User: The target is a PTS EIIB type-3 domain-containing protein from Bacilli.

Target sequence: MANILLCCNEGMSTSFLVKKMQEVADANGLKVKIWAVSEPKVDTESKEADVVLLGPQIAFMRDTIAERLGTRIPVQAINAEDFGRLNASKILKEGLMLIRKNREEKGE

Starting nanobody, numbered sequentially along its chain: EVKLVESGGGLVQPGGSLRLSCAASGSISSLFATGWYRQTPGKQRDLVADIARGGYTNYGDSVKGRFTISRDNTKNTVYLQMNSLKPEDTAVYYCYGSKEQIDRYWGQGTQVTVSS

Folding the sequences together gives this model.
């Protein structure tokens, strides 16, 4: 199971993105959980996450959030074009690649 | 290129204390994080503690409350104060640094043995 947390400002685009990412994962037989929270909840919700993906509007906070969460959970900003186009397949793929890289770097 | 050199390992009785040091060859303040993992034979490395350049610390559950990570940027050194040591803490302790978050550069390791 791969747990993917999106941290975004609220809005319909975020809800659609989560839904589309889950649909892509299901269609490919991938066992994932995808959900979204606002920035004030990211520290608490990331405890259950394997990766944190940031919406482009808060990408400027990436370094600060990553420093708070440490080396355990990768934190990465979503490409603004991919987010705006709801390119769920690419966003999902990049999230899963970060999870795999982190597990490999820890020796898992 | 950052080189990391651990020191301070050794034999200690249960309940005792040790302080590990990790000296870096380059500026430690430019790294995303520095910290410690430990490994027993036949097992994966486990997080002990890390400290990010912003001062945030993270600890493994089994050491929280007993170990303290700290950093001295003027000496380019990270410290791990280990109190209330238990036989279960016996391991090779590896210092590591990361440049971008999840990348890791490893030191050579220092043995800590907790035994009566």
């Amino acid at each position: 199971m791969a747990n993917i947390l999106l941290c975004c400002n609220e809005g319909m685009s975020t809800s659609f993105l989560v839904k589309k990412m889950q649909e892509v994962a299901d269609a490919n037989g991938l066992k994932v959980k995808i959900w979204a929270v606002s920035e004030p909840k990211v520290d608490t919700e990331s405890k259950e996450a394997d990766v944190v993906l940031l919406g482009p509007q808060i990408a400027f906070m990436r370094d600060t959030i990553a420093e708070r969460l440490g080396t355990r959970i990768p934190v990465q900003a979503i490409n603004a074009e991919d987010f705006g186009r709801l390119n769920a397949s690419k966003i999902l793929k990049e999230g899963l690649m970060l999870i795999r890289k982190n597990r490999e770097e820890k020796g898992e | 290129e950052v080189k990391l050199v651990e020191s301070g390992g050794g034999l200690v009785q249960p309940g005792g204390s040790l302080r590990l040091s990790c000296a870096a060859s380059g500026s430690i303040s430019s790294l995303f994080a520095t910290g410690w993992y430990r490994q027993t034979p036949g097992k994966q490395r486990d997080l002990v503690a890390d400290i990010a350049r912003g001062g945030y610390t993270n600890y493994g559950d089994s050491v929280k409350g007993r170990f303290t990570i700290s950093r001295d940027n003027t000496k380019n050194t990270v410290y791990l104060q280990m109190n209330s040591l238990k036989p279960e803490d016996t391991a090779v302790y590896y210092c590591y640094g990361s440049k971008e978050q999840i990348d890791r550069y490893w030191g050579q390791g220092t043995q800590v043995t907790v035994s009566s």

Reply: Every structure and outcome here is a model's prediction, not a measurement.

User: What does F32Y do in the binder's CDR1?

Reply: Predicted affinity falls sharply. Phe32 rests against target Ala66, Glu67 and Thr71, whereas the tyrosine variant cannot be placed reliably. The only addition is a hydroxyl, which may lack room or a hydrogen-bond partner here. The starting sequence remains the working design.

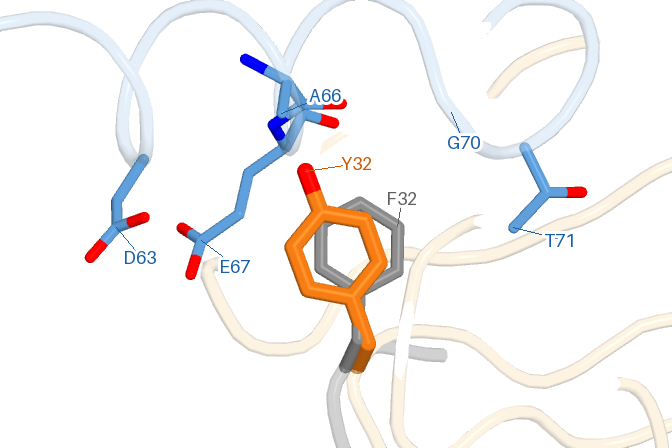
F32Y, with the old side chain gray, the new one orange, and target residues including Ala66, Glu67 and Thr71 blue. Here and below, any dashes link polar atoms that lie close in one sampled model; the text goes by what most predictions agree on, which may be fewer bonds.

User: And I102S, in CDR3?

Reply: It is predicted to destabilize the complex greatly, and is dropped. Binder Ile102 lies against target Pro74, Lys101 and Asn102. No dependable binding arrangement emerges with serine, which is probably too small and polar to cover that surface.

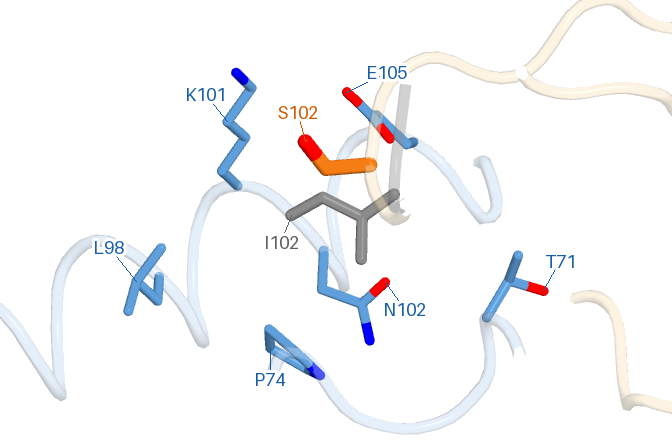
I102S beside target Pro74, Lys101 and Asn102.

User: What about D103N in the same loop?

Reply: Predicted affinity is about unchanged. Binder Asp103 only grazes target Glu105. The neutral asparagine hydrogen-bonds to target Lys101 and, through its backbone, to Glu105. Elsewhere, binder Arg45 gains contact with target Lys106, but binder Ile102 and Arg104 lose their packing against Pro74 and Lys106 respectively. Gains and losses may cancel, and Asp103 stays.

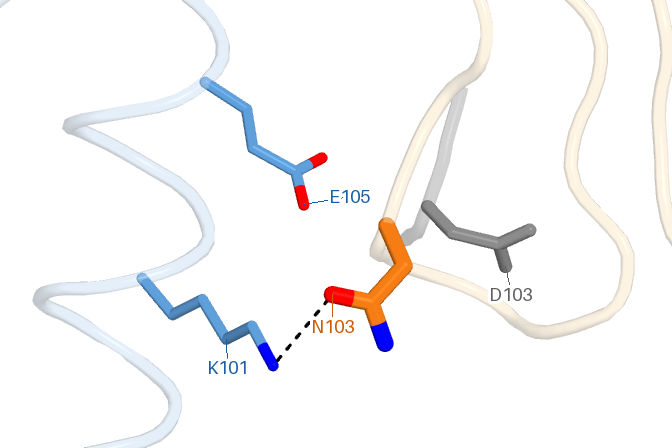
D103N with target Lys101 and Glu105.

User: How does Y56N fare in CDR2?

Reply: By the model, this variant is less likely to bind, so Tyr56 is retained. Its ring leans on Glu67 and Arg68 of a target helix. With asparagine the binder's placement is uncertain; a short amide presumably cannot cover those long side chains as a ring does.

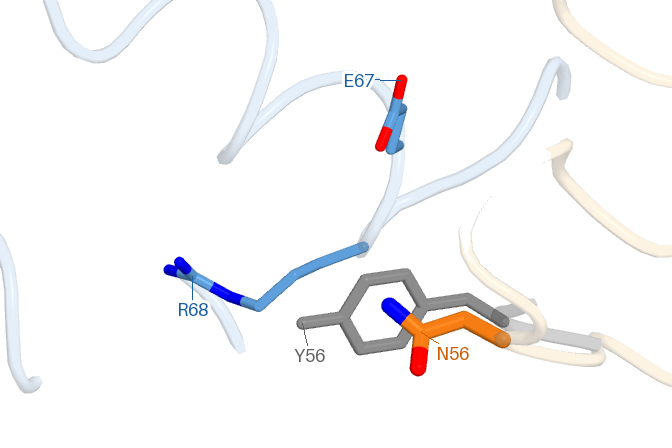
Y56N next to target Glu67 and Arg68.

User: What happens with I102V?

Reply: Predicted affinity falls, and the working design keeps isoleucine. Valine is also hydrophobic and branched, but being one carbon shorter, it may reach target Pro74, Lys101 and Asn102 less well. The loss is milder than with serine, suggesting that nonpolar bulk matters, though there is no trustworthy structure to check.

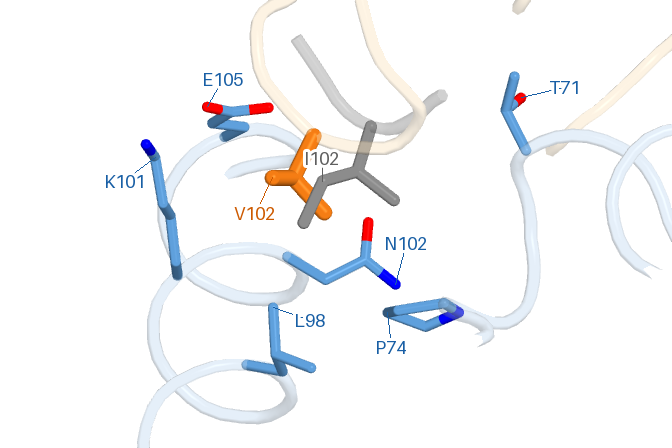
I102V near target Pro74, Lys101 and Asn102.

User: And G54L, in CDR2?

Reply: This change is predicted to destabilize the complex and is set aside. Gly54 just brushes target Glu67, and the leucine variant finds no convincing fit. A large projecting side chain might crowd the target helix, but the contacts do not settle the cause.

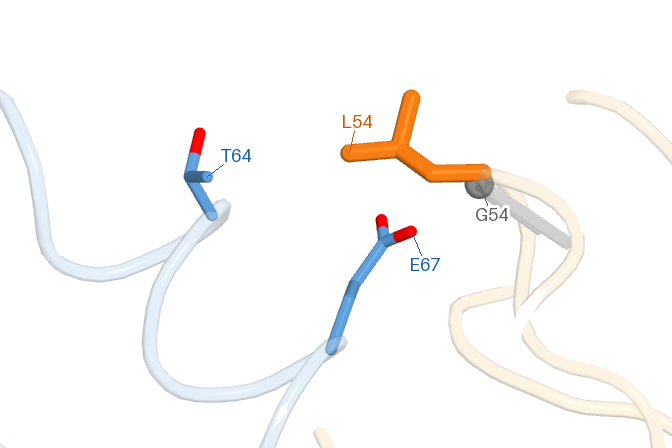
G54L with target Thr64 and Glu67.

User: What does Y56L do?

Reply: It lowers predicted affinity, so tyrosine stays. How the leucine variant would sit is unclear. Since both a polar and an aliphatic replacement lose ground, target Glu67 and Arg68 seem to suit tyrosine's broad, flat ring.

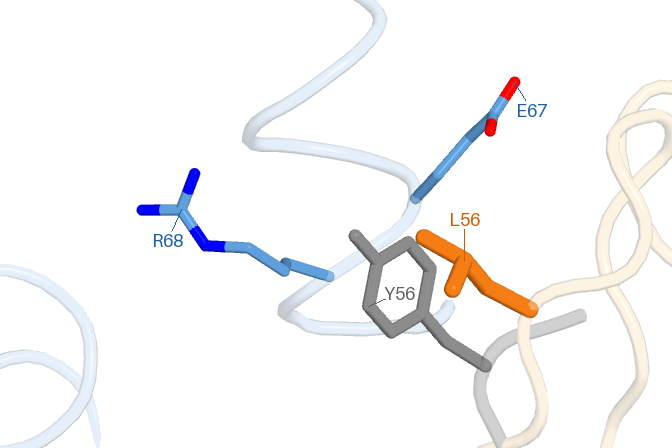
Y56L beside target Glu67 and Arg68.

User: How about R53P, also in CDR2?

Reply: Predicted affinity rises, and R53P enters the working design. Arg53 forms a salt bridge with target Glu67, which proline hardly reaches. Meanwhile, binder framework residue Tyr37 gains packing and hydrogen bonds with target Thr71. Binder Phe32 loses its packing on Thr71, Tyr96 its hydrogen bond to it, and Gln101 its bond to the backbone of target Gly70. Proline restricts the backbone, so it may favor a seating that is worth more than the salt bridge.

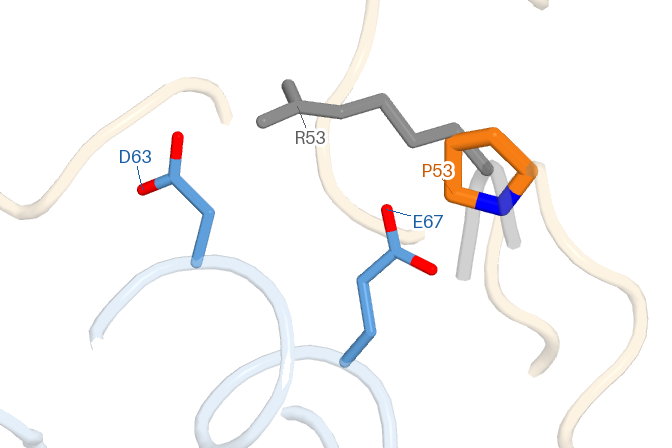
R53P with target Asp63 and Glu67.

User: What comes of S98I, in CDR3?

Reply: The model rates this design more likely to bind, and the change is carried forward. Ser98 has no consistent contact with the target, while isoleucine presses against target Thr71. The larger nonpolar side chain probably fills space beside the threonine, whose methyl group suits such a neighbor.

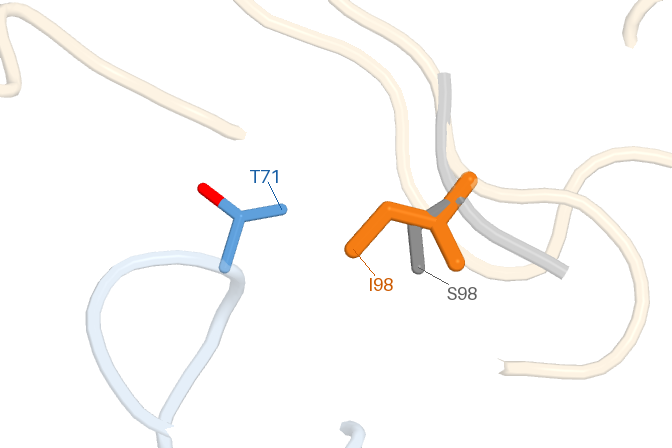
S98I next to target Thr71.

User: And A52S, in CDR2?

Reply: It is predicted to stabilize the complex, and joins the working design. Ala52 simply rests against target Glu67. Serine keeps that contact and adds a hydrogen bond, and the backbone of binder Gly54 now bonds to Glu67 too. The small hydroxyl plausibly helps hold the carboxylate against the loop.

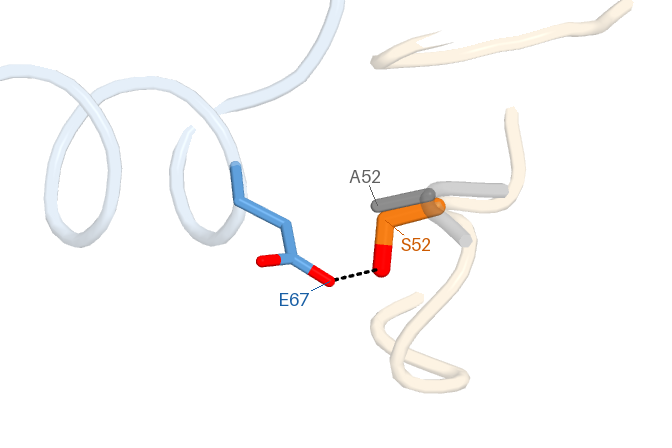
A52S beside target Glu67.

User: What is the effect of G54P?

Reply: Predicted affinity holds about level, so Gly54 stays. Proline has no backbone NH, and trades glycine's hydrogen bond to target Glu67 for packing. Binder Ser52 moves its bond from that glutamate's side chain to its backbone. The new contacts may offset those lost.

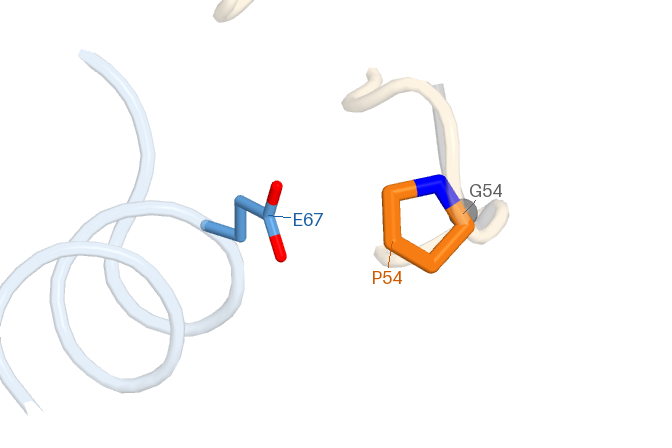
G54P with target Glu67.

User: How does S52T turn out?

Reply: Predicted affinity falls steeply, and Ser52 is kept. Threonine still touches target Glu67 but loses the hydrogen bond. Its extra methyl may turn the hydroxyl away or crowd a spot that accommodates the smaller alanine and serine.

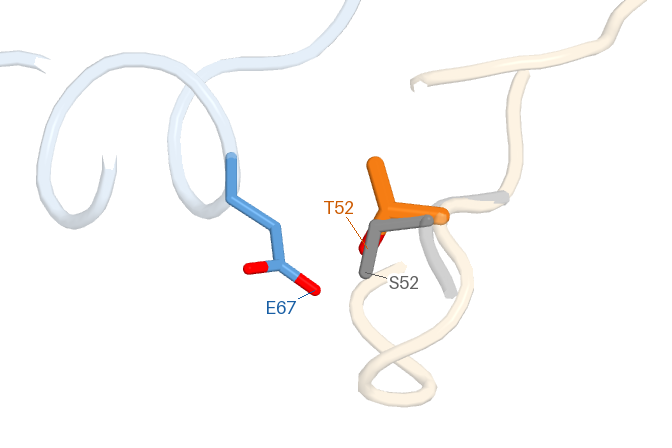
S52T near target Glu67.

User: What about D50N, in CDR2?

Reply: By the model, binding becomes far less likely, and the change is discarded. Asp50 lies against target Gly70 and Thr71, hydrogen-bonding to both the backbone and side chain of Thr71. Asparagine yields no reliable complex. Though similar in size, it removes the charge and replaces an acceptor oxygen with a donor group, which probably disrupts that pairing.

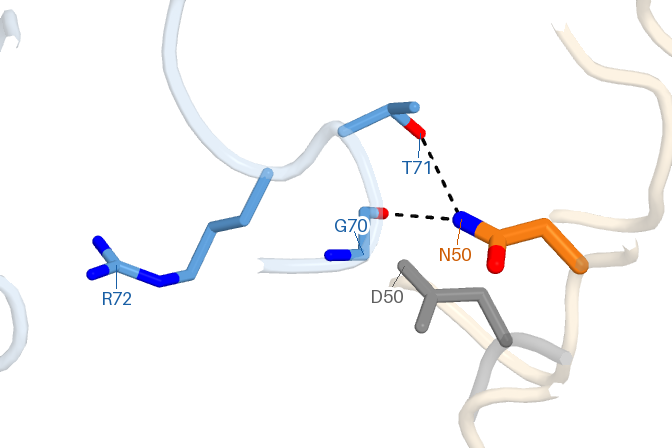
D50N beside target Gly70, Thr71 and Arg72.

User: And if the step is Y96R, in CDR3?

Reply: It is predicted to destabilize the complex severely, so Tyr96 remains. The ring sits against target Thr71 and Lys106. Arginine hydrogen-bonds to target Asn102 and the Thr71 backbone and forms a salt bridge with Glu105, but brings positive charge close to Lys106. That lysine also loses its hydrogen bond with binder Tyr37 and its packing with binder Trp106. Lost packing and repulsion seem to outweigh the new bonds.

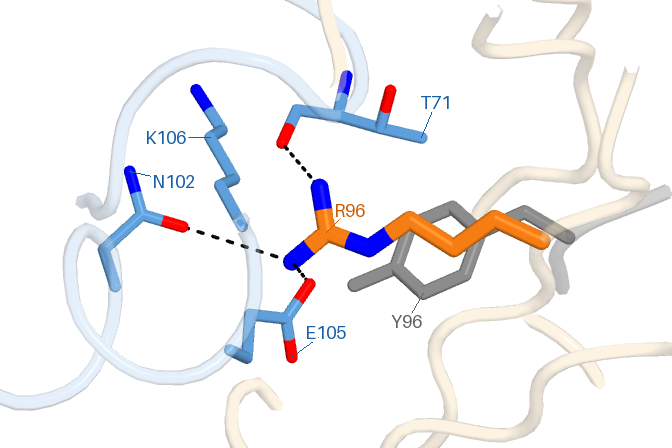
Y96R among target Thr71, Asn102, Glu105 and Lys106.

User: What does F32T do?

Reply: The design is about as likely to bind as before, by the model, and Phe32 stays. In the working design, the ring now only skims target Asp63 and Glu67. Threonine makes no lasting contact, and binder Gln101 loses a hydrogen bond to Asp63. The ring appears dispensable here, although tyrosine was costly in the starting design, where this position was more engaged.

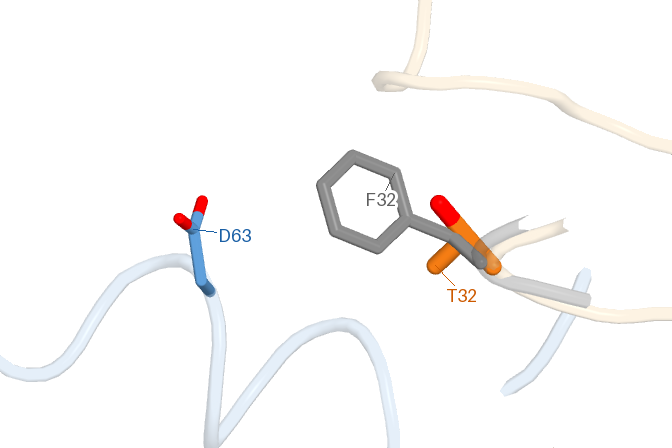
F32T with target Asp63.

User: How does D50W fare?

Reply: There is a large fall in predicted affinity, and the change is rejected. The variant has no credible placement. Tryptophan cannot accept aspartate's hydrogen bonds from target Thr71, and is probably too bulky to fit beside Gly70.

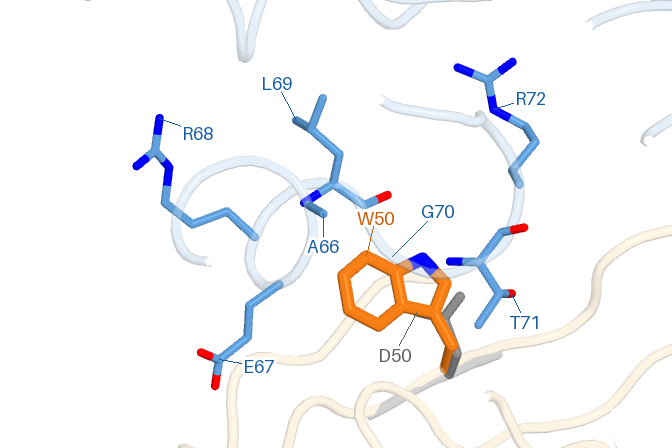
D50W laid onto the working design's pose, with target residues Ala66 through Arg72.

User: And D50T?

Reply: This is predicted to destabilize the complex strongly, leaving Asp50 in place. Threonine is small and polar, yet the binder's position again becomes uncertain. Together with asparagine and tryptophan, this suggests that target Thr71 needs the carboxylate itself as a partner.

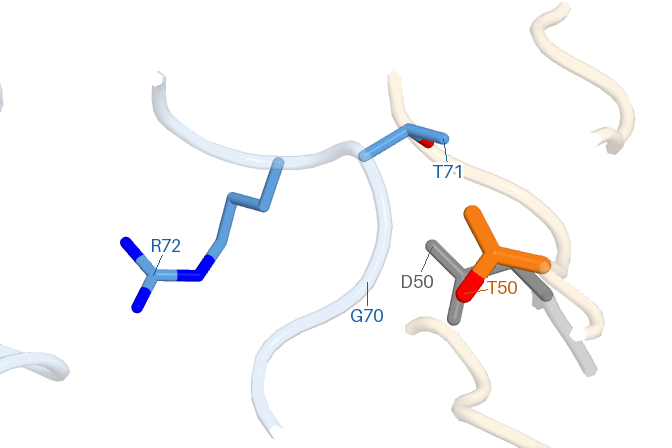
D50T near target Gly70, Thr71 and Arg72.

User: What happens with Y96N?

Reply: The model finds binding much less likely, so tyrosine is retained. Asparagine scarcely reaches target Thr71 and gives up the packing against Lys106. Binder Tyr37 and Gln101 lose hydrogen bonds to target Lys106 and Asp63 respectively, and new contacts from binder Ile102 and Arg104 do not compensate. Since a neutral replacement also suffers, the missing ring is the likely problem shared with arginine.

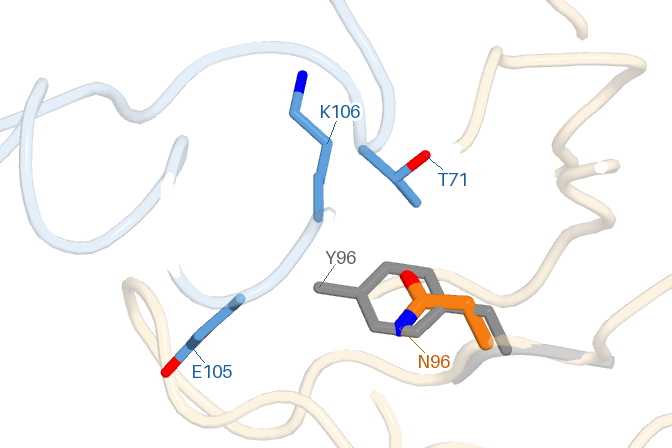
Y96N with target Thr71, Glu105 and Lys106.

User: What about R104Q, in CDR3?

Reply: Predicted affinity falls a long way, and Arg104 stays. It lies against target Glu105, whereas the glutamine variant has no well-defined fit. Arginine's length and positive charge may suit that acidic neighbor, but this contact alone does not explain so large a loss.

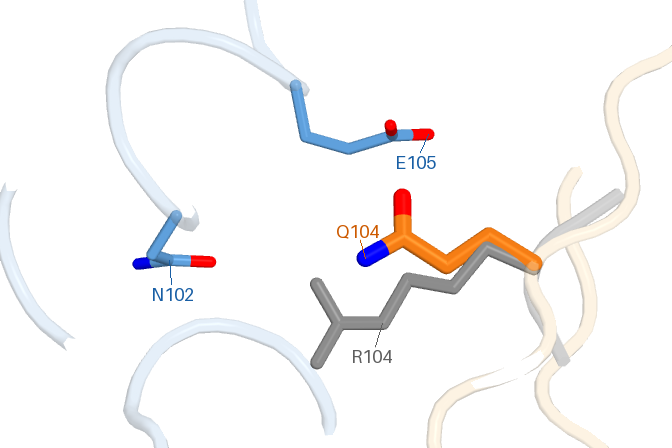
R104Q laid onto the working design's pose, beside target Asn102 and Glu105.

User: Which design is best overall?

Reply: It is A52S/R53P/S98I. Its predicted affinity is far above that of the start, and the modelled interface carries moderate confidence.

Final sequence: EVKLVESGGGLVQPGGSLRLSCAASGSISSLFATGWYRQTPGKQRDLVADISPGGYTNYGDSVKGRFTISRDNTKNTVYLQMNSLKPEDTAVYYCYGIKEQIDRYWGQGTQVTVSS

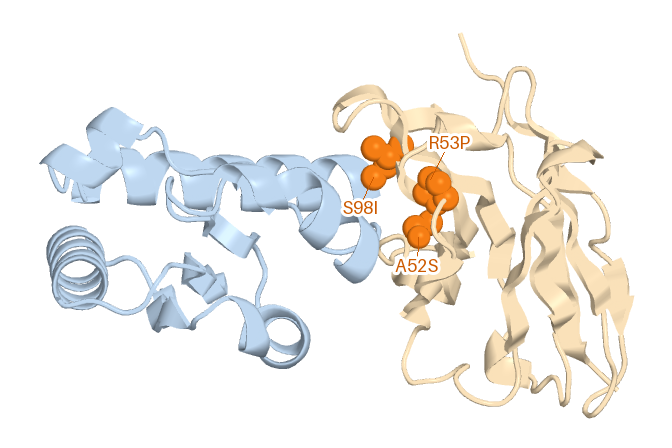
The whole final complex, with the target pale blue, the binder pale orange and the A52S/R53P/S98I side chains as orange spheres.

User: What does this target want from a binder?

Reply: The predictions favor surrounding the target's loop residue Thr71 with a carboxylate at binder position 50, tyrosines at 37 and 96, and a nonpolar side chain such as isoleucine at 98. Against the target helix at Glu67 and Arg68, they favor a small hydrogen-bond donor at binder position 52, proline at 53 and an aromatic ring at 56.

Binder Tyr37 and Tyr96 also hold target Lys106, helped by framework Arg45 and Trp106, though the framework roles rest on modelled contacts alone. Binder Arg104 is favored beside target Glu105. Shortening binder Ile102 is costly in the starting design, even though it is not among the main final contacts.

The predictions argue against replacing the binder's Asp50 or Arg104, removing the rings at 56 or 96, or introducing threonine at 52, leucine at 54 or tyrosine at 32. They also discourage gaining polar bonds at the expense of packing around target Thr71 and Lys106.